Nanobody substitutions against V-type ATP synthase subunit F

The starting design is a 124-residue nanobody that sits across a largely hydrophobic patch of strands and helices on bacterial V-type ATP synthase subunit F. All structures and binding effects here come from computation rather than experiment.

Target sequence: MKFFCIADEDTVRGFRLAGVAGEAAAAAGEASRLLEKVMNEPDCAIVILTSTVADLIRDRVEELRLERDCPLIVEIPGPEGRAAGTRSLRDFVQEAVGIRLGQSEGP

Starting nanobody: QVQLQESGGGLVQPGSSLRLSCAASGFDFLESILHWVRQAPGKGPEWVSSIIVLIGYTNYATSVKGRFSISRDNPSKTLYLQMNSLRPEDSAVYYCARGTSPRSRRNGGGFDYRGQGTQVTVSS

Here is the predicted structure of the unmutated complex.
């Protein structure tokens, strides 16, 4: 299963250190284009969206969650903040980077 | 060859805790979504919890949310389910599985079961 991150540039860069492909999107058009690109891939992807990006295309995100098995859309907090008592954007990125760099085993 | 091996079940009293383990091998653990699914006698399989291993993103069935906690240890390639405040209705055989489409809004489908499961029995 492949991961693909659509987020702000710093978040995408962080996930790339963990081996997660991604592209930045700052506007609804960019975010929509990238999501459609992932949907056209033959593999079922896990798409990681920050809430900031998801909000730009909220209607499309909710439509996909209801109507399709793939891609699997995972929404995490954006740089602007998080609900109290939940994991932050930094926590998600740091965990993924730490896990990947701590793992050197083969397939 | 993919292997998933459950352990840690047992007979306990209501209100007790148990921690289930699932030893994994033969696949890319970090690129996986892993699940706990349970099956009580005479019932169909019930999805319990999922984790996206790389990022630690978790989901829970409403029947267990707040009582159960899924986790993993990446060096040992082991999945865990911490079960607190156990109830008689939690009695089931618990399986770990790989998922191909583990959407939280849909039941069943796409679970790859490889072990025999581990029995959890909560006395009434």
């Amino acid at each position: 299963m492949k991961f693909f991150c659509i987020a702000d540039e710093d978040t995408v860069r962080g996930f790339r250190l963990a081996g997660v492909a991604g592209e930045a999107a700052a506007a609804a058009g960019e975010a929509s284009r990238l999501l459609e690109k992932v949907m056209n891939e033959p593999d079922c992807a896990i798409v990681i969206l920050t809430s900031t990006v998801a909000d730009l295309i909220r209607d499309r995100v909710e439509e996909l969650r209801l109507e399709r098995d793939c891609p699997l859309i995972v929404e995490i907090p954006g740089p602007e903040g998080r609900a109290a008592g939940t994991r932050s954007l930094r926590d998600f990125v740091q965990e993924a980077v730490g896990i990947r760099l701590g793992q050197s085993e083969g397939p | 060859q993919v292997q998933l091996q459950e352990s840690g079940g047992g007979l306990v009293q209501p209100g007790s805790s148990l921690r289930l383990s699932c030893a994994a091998s033969g696949f890319d653990f970090l690129e996986s979504i892993l699940h706990w699914v349970r099956q009580a006698p005479g019932k169909g399989p019930e999805w319990v919890s999922s984790i996206i291993v790389l990022i630690g993103y978790t989901n829970y069935a409403t029947s267990v949310k707040g009582r159960f906690s899924i986790s993993r240890d990446n060096p040992s390639k082991t999945l865990y389910l911490q079960m607190n405040s156990l109830r008689p209705e939690d009695s089931a055989v618990y399986y770990c599985a790989r998922g191909t489409s583990p959407r939280s809004r849909r039941n069943g489908g796409g679970f790859d079961y490889r072990g025999q499961g581990t029995q959890v029995t909560v006395s009434s």

Numbering runs sequentially along each chain, and every substitution is in the binder. In CDR2, Ile52, Leu54, Ile55 and Tyr57 cover target residues including Phe3, Ile46, Ile48 and Val74. CDR1 adds nonpolar contacts and a salt bridge to target Arg100, CDR3 reaches target Asp69 and Leu72, and the framework meets target Glu95 and Ile99. Each design is made from the best so far, called the parent.

1. CDR1 Leu30 rests against target Ile99 and Gln103, and CDR2 Tyr57 against target Val74, Ile76 and Phe92. What do p.Leu30Trp and p.Tyr57Leu do? Result: The design scores far below the parent. No reliable pose emerges; added bulk at 30 or the missing ring at 57 could be responsible.

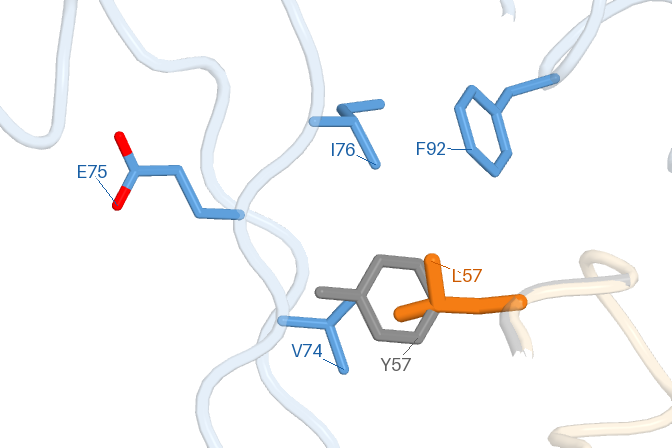
The p.Tyr57Leu substitution is overlaid on the parent's pose near target Val74, Ile76 and Phe92, with the old side chain gray, the new orange and target residues blue. Dashes in these pictures mark polar contacts in a single prediction; the text goes by what most predictions agree on, which may be fewer bonds.

2. CDR1 Ile33 touches target Met1 and Ile46, while CDR3 Arg103 touches target Asp69. How do p.Ile33Ser and p.Arg103Gln fare? Result: The modelled interaction gets weaker. The pose is uncertain, but small, polar serine plausibly covers target Ile46 poorly.

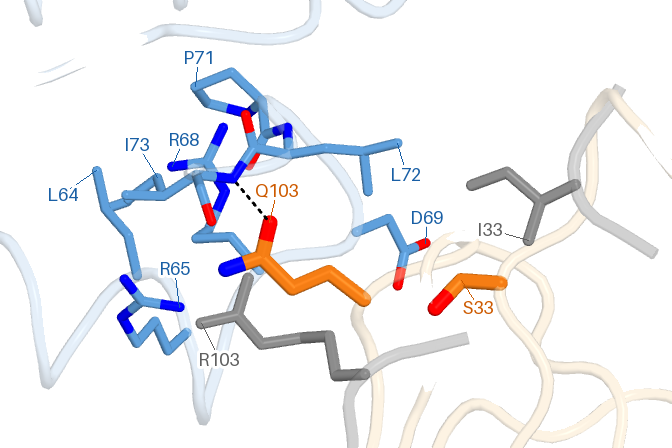
The design with p.Arg103Gln and p.Ile33Ser is shown near target Arg68, Asp69 and Leu72.

3. In CDR2, Val53 grazes target Ile99, and Leu54 contacts target Phe3, Ala96 and Arg100. Do p.Val53Leu and p.Leu54Ile matter? Result: The pair is expected to reduce affinity greatly. The binder cannot be placed reliably. Both substitutions preserve hydrophobicity, so shape at one or both sites is the likely issue.

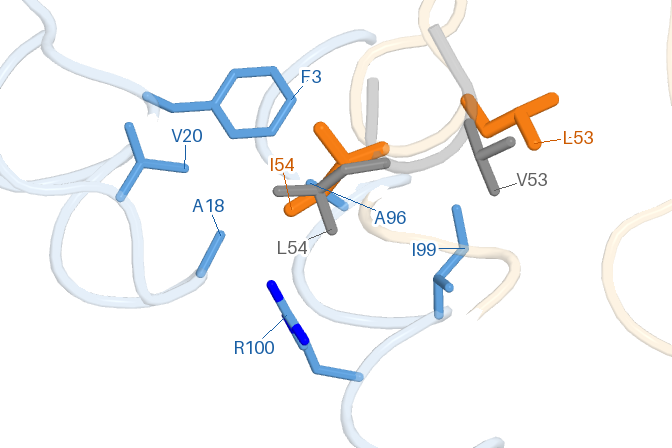
Target Phe3, Ala96 and Ile99 appear with p.Leu54Ile and p.Val53Leu.

4. CDR1 Phe27 has no lasting target contact; CDR2 Ile55 touches target Ile48 and hydrogen-bonds through its backbone to target Arg87. What follows from p.Phe27Leu and p.Ile55Tyr? Result: The modelled interaction gets much weaker, with no dependable pose. Tyrosine may crowd the interface, or Phe27 may support its own loop.

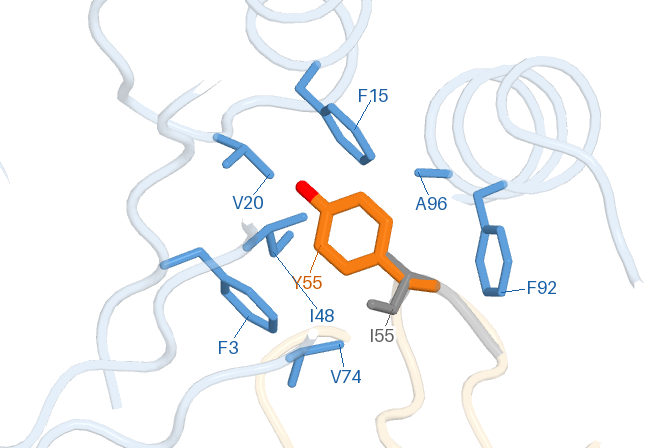
Overlaid on the parent's pose, p.Ile55Tyr lies among target Phe15, Ile48 and Phe92.

5. CDR1 Asp28 lacks a steady partner, and Arg103 lies against target Asp69. What about p.Asp28Trp with p.Arg103Gln? Result: The design scores about level with the parent, which stays. Trp28 reaches target Glu105, Gly106 and Pro107, and Gln103 still touches Asp69, but binder Glu31 loses target Phe3. Glutamine seems tolerable, pointing to Ser33 as the likelier problem in design 2.

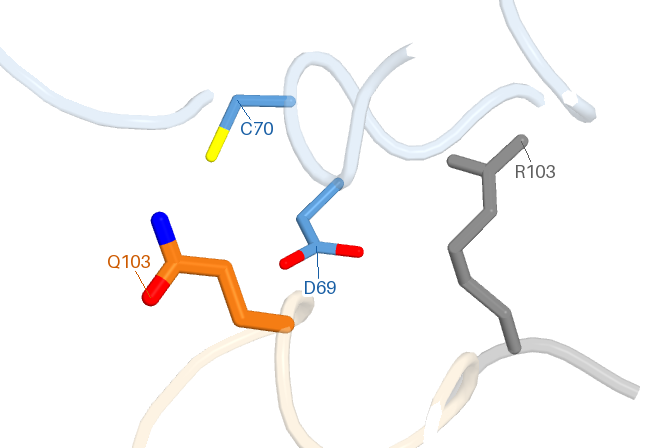
Target Asp69 and Cys70 appear beside p.Arg103Gln, with the parent overlaid on the new pose.

6. CDR2 Ile52 sits against target Phe3, Ile46 and Val74, whereas CDR3 Arg106 makes no consistent contact. What do p.Ile52Pro and p.Arg106Ser bring? Result: They are expected to reduce affinity sharply. The pose is unresolved; proline may distort CDR2 and cover the hydrophobic strands less well.

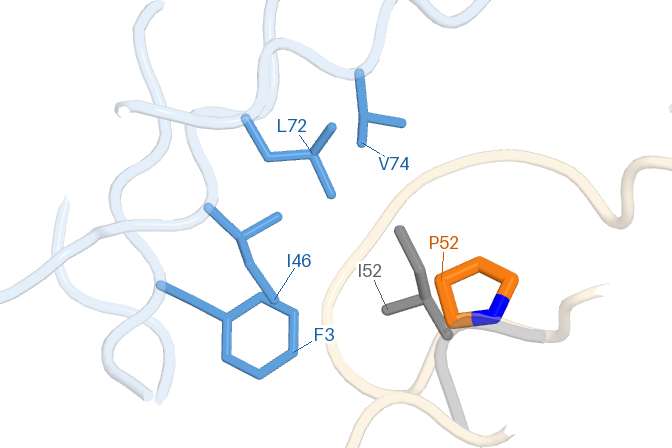
On the parent's pose, p.Ile52Pro is drawn with target Phe3, Ile46 and Val74.

7. In CDR3, Thr100 brushes target Met1 and Cys44, and Arg103 meets target Asp69. How do p.Thr100Met and p.Arg103His compare? Result: The modelled interaction is essentially unchanged, and the parent stays. Met100 gains target Ile46, while His103 has no steady partner. Binder Ile33 loses target Met1 and binder Ile52 loses target Ile46, so gains and losses may cancel.

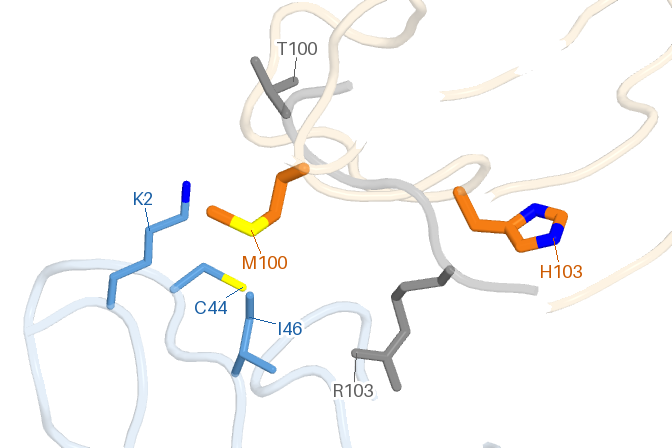
The design with p.Arg103His and p.Thr100Met is shown near target Lys2, Cys44 and Ile46, with the parent overlaid on the new pose.

8. With binder Ile52 on target Phe3, Ile46 and Val74, and binder Arg103 on target Asp69, what comes of p.Ile52Trp and p.Arg103Gln? Result: This design scores far below the parent and has no trustworthy pose. Since design 5 tolerates Gln103, the bulky tryptophan is the likelier cause.

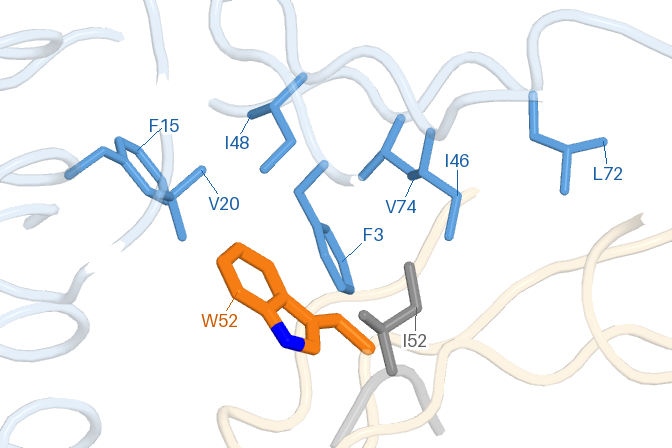
Target Phe3, Ile46 and Val74 are shown around p.Ile52Trp.

9. Binder Ile52 touches target Phe3, Ile46 and Val74; binder Tyr57 touches target Val74, Ile76 and Phe92. What happens with p.Ile52Met and p.Tyr57Trp? Result: The modelled interaction gets far weaker. New contacts cannot be assigned, but hydrophobicity alone seems insufficient without a matching shape.

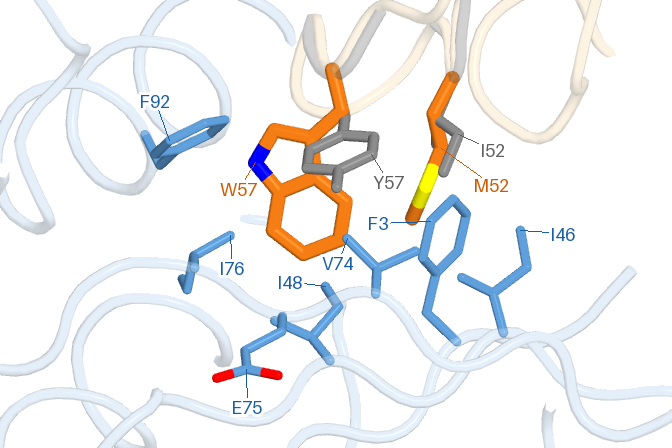
Both p.Tyr57Trp and p.Ile52Met are overlaid on the parent's pose near target Phe3, Val74 and Phe92.

10. CDR1 Glu31 touches target Phe3 and forms a salt bridge with target Arg100; CDR3 Ser101 skims target Asp69. Where do p.Glu31Leu and p.Ser101Thr lead? Result: They are expected to enhance affinity, and this design becomes the parent. Leu31 keeps Phe3, Thr101 grazes target Met1, and the pose shifts. Binder Asp28 now pairs with Arg100, Leu30 gains target Ala96, and Leu54 gains target Phe15. Binder Ile52 loses target Ile46, and Ile55 loses target Ile48 and Arg87. Leucine probably suits the Phe3 ring better than a carboxylate does, although neither substitution is tested alone.

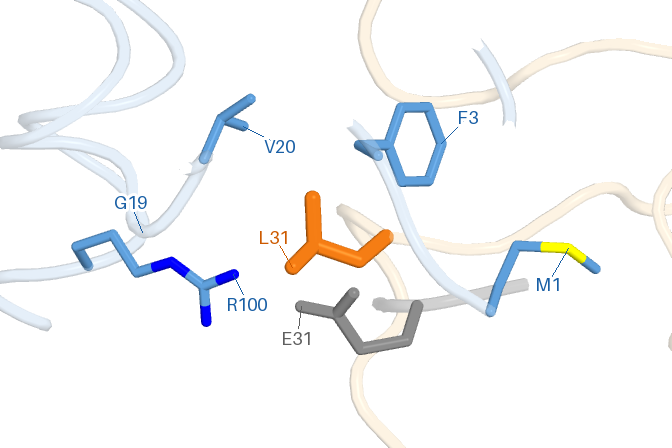
The p.Glu31Leu substitution appears with target Met1, Phe3 and Arg100.

11. Binder Leu31 now rests on target Phe3, and Tyr57 on target Val74. What is the effect of p.Leu31Glu with p.Tyr57Arg? Result: The design scores far below its parent, without a reliable pose. Placing charges against nonpolar side chains is probably costly at either site or both.

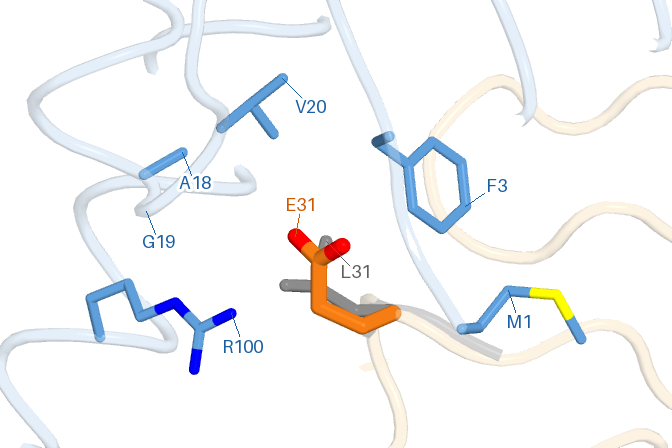
Overlaid on the parent's pose, p.Leu31Glu is shown with target Phe3, Val20 and Arg100.

12. In CDR2, Leu54 contacts target Phe3 and Phe15, and Tyr57 contacts target Val74. How do p.Leu54Phe and p.Tyr57Val perform? Result: The modelled interaction gets weaker. Phe54 keeps Phe15 but trades Phe3 for target Ala18 and Ala96, and Val57 retains Val74. Binder Ile55 exchanges target Phe92 for Ile48. Redistributing bulk may seat the loop less well.

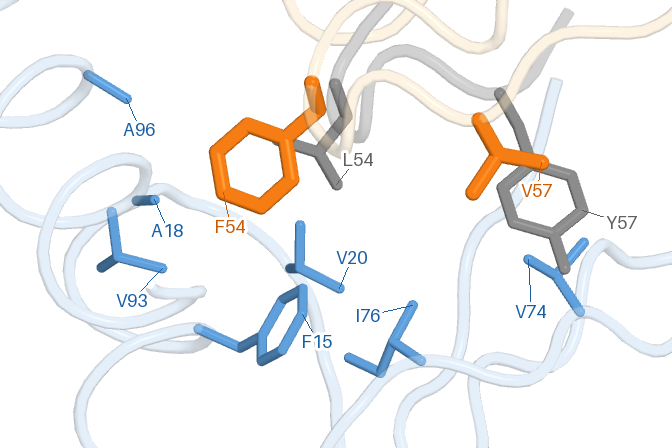
Target Phe15, Ala18, Val74 and Ala96 accompany p.Leu54Phe and p.Tyr57Val.

13. Binder Leu54 lies on target Phe3 and Phe15, while CDR3 Arg105 has no stable partner. What do p.Leu54Ile and p.Arg105Met change? Result: The design scores above the parent and replaces it. Ile54 keeps both rings, and Met105 reaches target Leu72. Binder Arg103 gains target Cys44 and Cys70 but loses a hydrogen bond to the target's Asp69 backbone; binder Ile55 loses target Phe92. The added nonpolar contact may help, though credit cannot be divided. Ile54 also appears in design 3, so that loss may reflect Leu53 or the earlier pose.

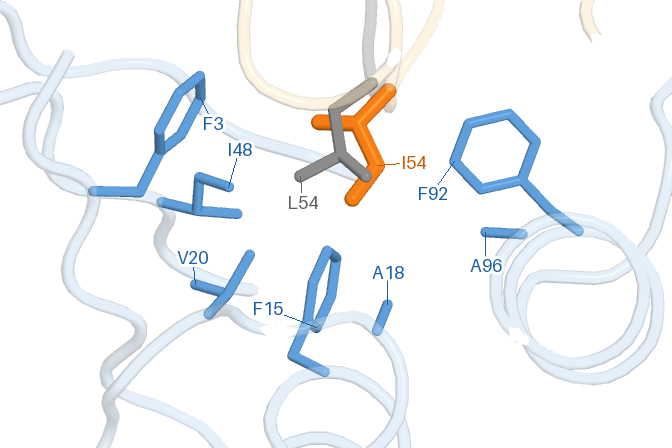
The p.Leu54Ile substitution is drawn with target Phe3, Phe15 and Ala96.

14. Binder Leu31 and Ile54 share target Phe3, and Ile54 also meets target Phe15. What about p.Leu31Ser with p.Ile54Leu? Result: The pair is expected to reduce affinity greatly. The pose shifts, Ser31 only brushes target Met1 and Phe3, and Leu54 meets target Phe3, Ala96 and Ile99. Early polar contacts with target Arg87 and Glu95 return, but binder Asp28, Leu30 and Ile55 lose target Arg100, Ala96 and Phe15, respectively. Since design 10 accommodates Leu54, losing Leu31 probably matters more.

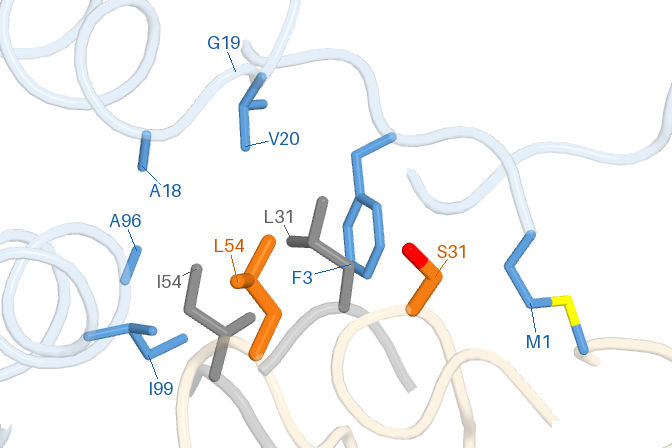
Target Met1, Phe3, Ala96 and Ile99 appear with p.Ile54Leu and p.Leu31Ser.

15. CDR1 Ser32 lightly touches target Phe3, as CDR2 Gly56 does target Phe92. What follows from p.Ser32Gly and p.Gly56Gln? Result: The design scores below the parent. Gly32 has no steady contact and Gln56 grazes target Arg87, while binder Ile52 and Ile55 regain target Ile46 and Ile48, respectively. These contacts do not explain the decline.

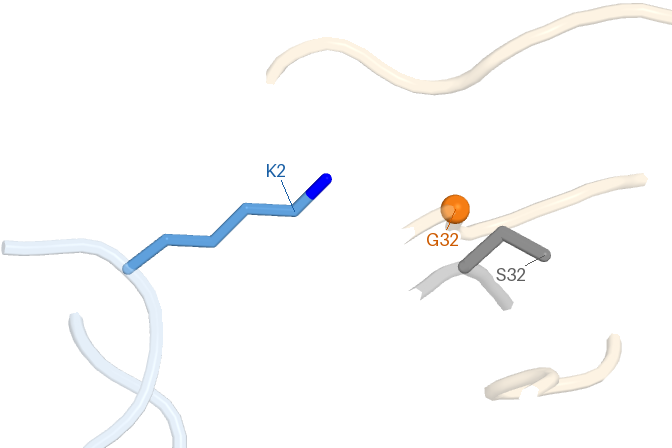
The p.Ser32Gly substitution is shown with target Lys2.

16. In CDR2, Ile52 touches target Phe3 and Val74, and Ile54 touches target Phe3 and Phe15. How do p.Ile52Phe and p.Ile54Asp fare? Result: The modelled interaction gets much weaker, and no clear pose is found. Phenylalanine may be too bulky, and aspartate would likely bury a charge beside two aromatic rings.

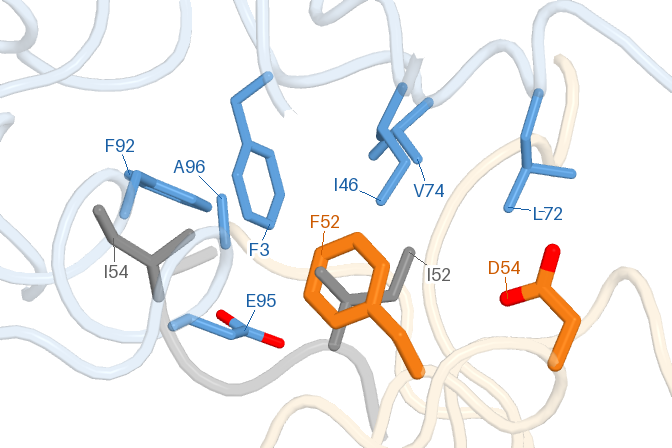
Target Phe3, Val74 and Phe92 are drawn with p.Ile52Phe and p.Ile54Asp.

The best overall is design 13, carrying p.Glu31Leu, p.Leu54Ile, p.Ser101Thr and p.Arg105Met. It scores far above the start, and its interface is predicted with moderate confidence.

Final nanobody: QVQLQESGGGLVQPGSSLRLSCAASGFDFLLSILHWVRQAPGKGPEWVSSIIVIIGYTNYATSVKGRFSISRDNPSKTLYLQMNSLRPEDSAVYYCARGTTPRSMRNGGGFDYRGQGTQVTVSS

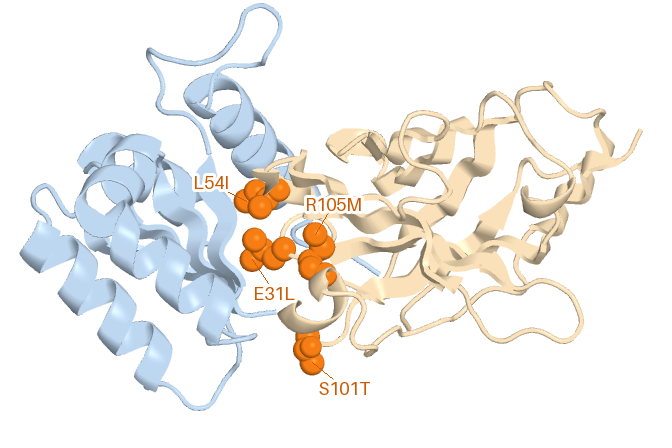
The whole final complex shows the target in pale blue, the binder in pale orange, and side chains that differ from the start as orange spheres.

What, then, does this target want? The predictions favor medium-sized aliphatic side chains over its hydrophobic patch: binder Leu31, Ile52 and Ile54 around target Phe3, Ile33 on target Met1 and Ile46, and Ile55 on target Phe15, Val74 and Ile76. They also favor keeping binder Tyr57 against target Val74. At one edge, binder Asp28 supplies an acidic partner for target Arg100, and Leu30 covers target Ala96. In CDR3, nonpolar Pro102 and Met105 share target Leu72, while Arg103 and Arg106 engage target Asp69, although position 103 tolerates change in the starting design.

The predictions disfavor charged or small polar residues at the hydrophobic positions, aromatic bulk at 52, 54 or 55, and every tested replacement of Ile52 or Tyr57. Because the substitutions come in pairs, each of these preferences remains an inference.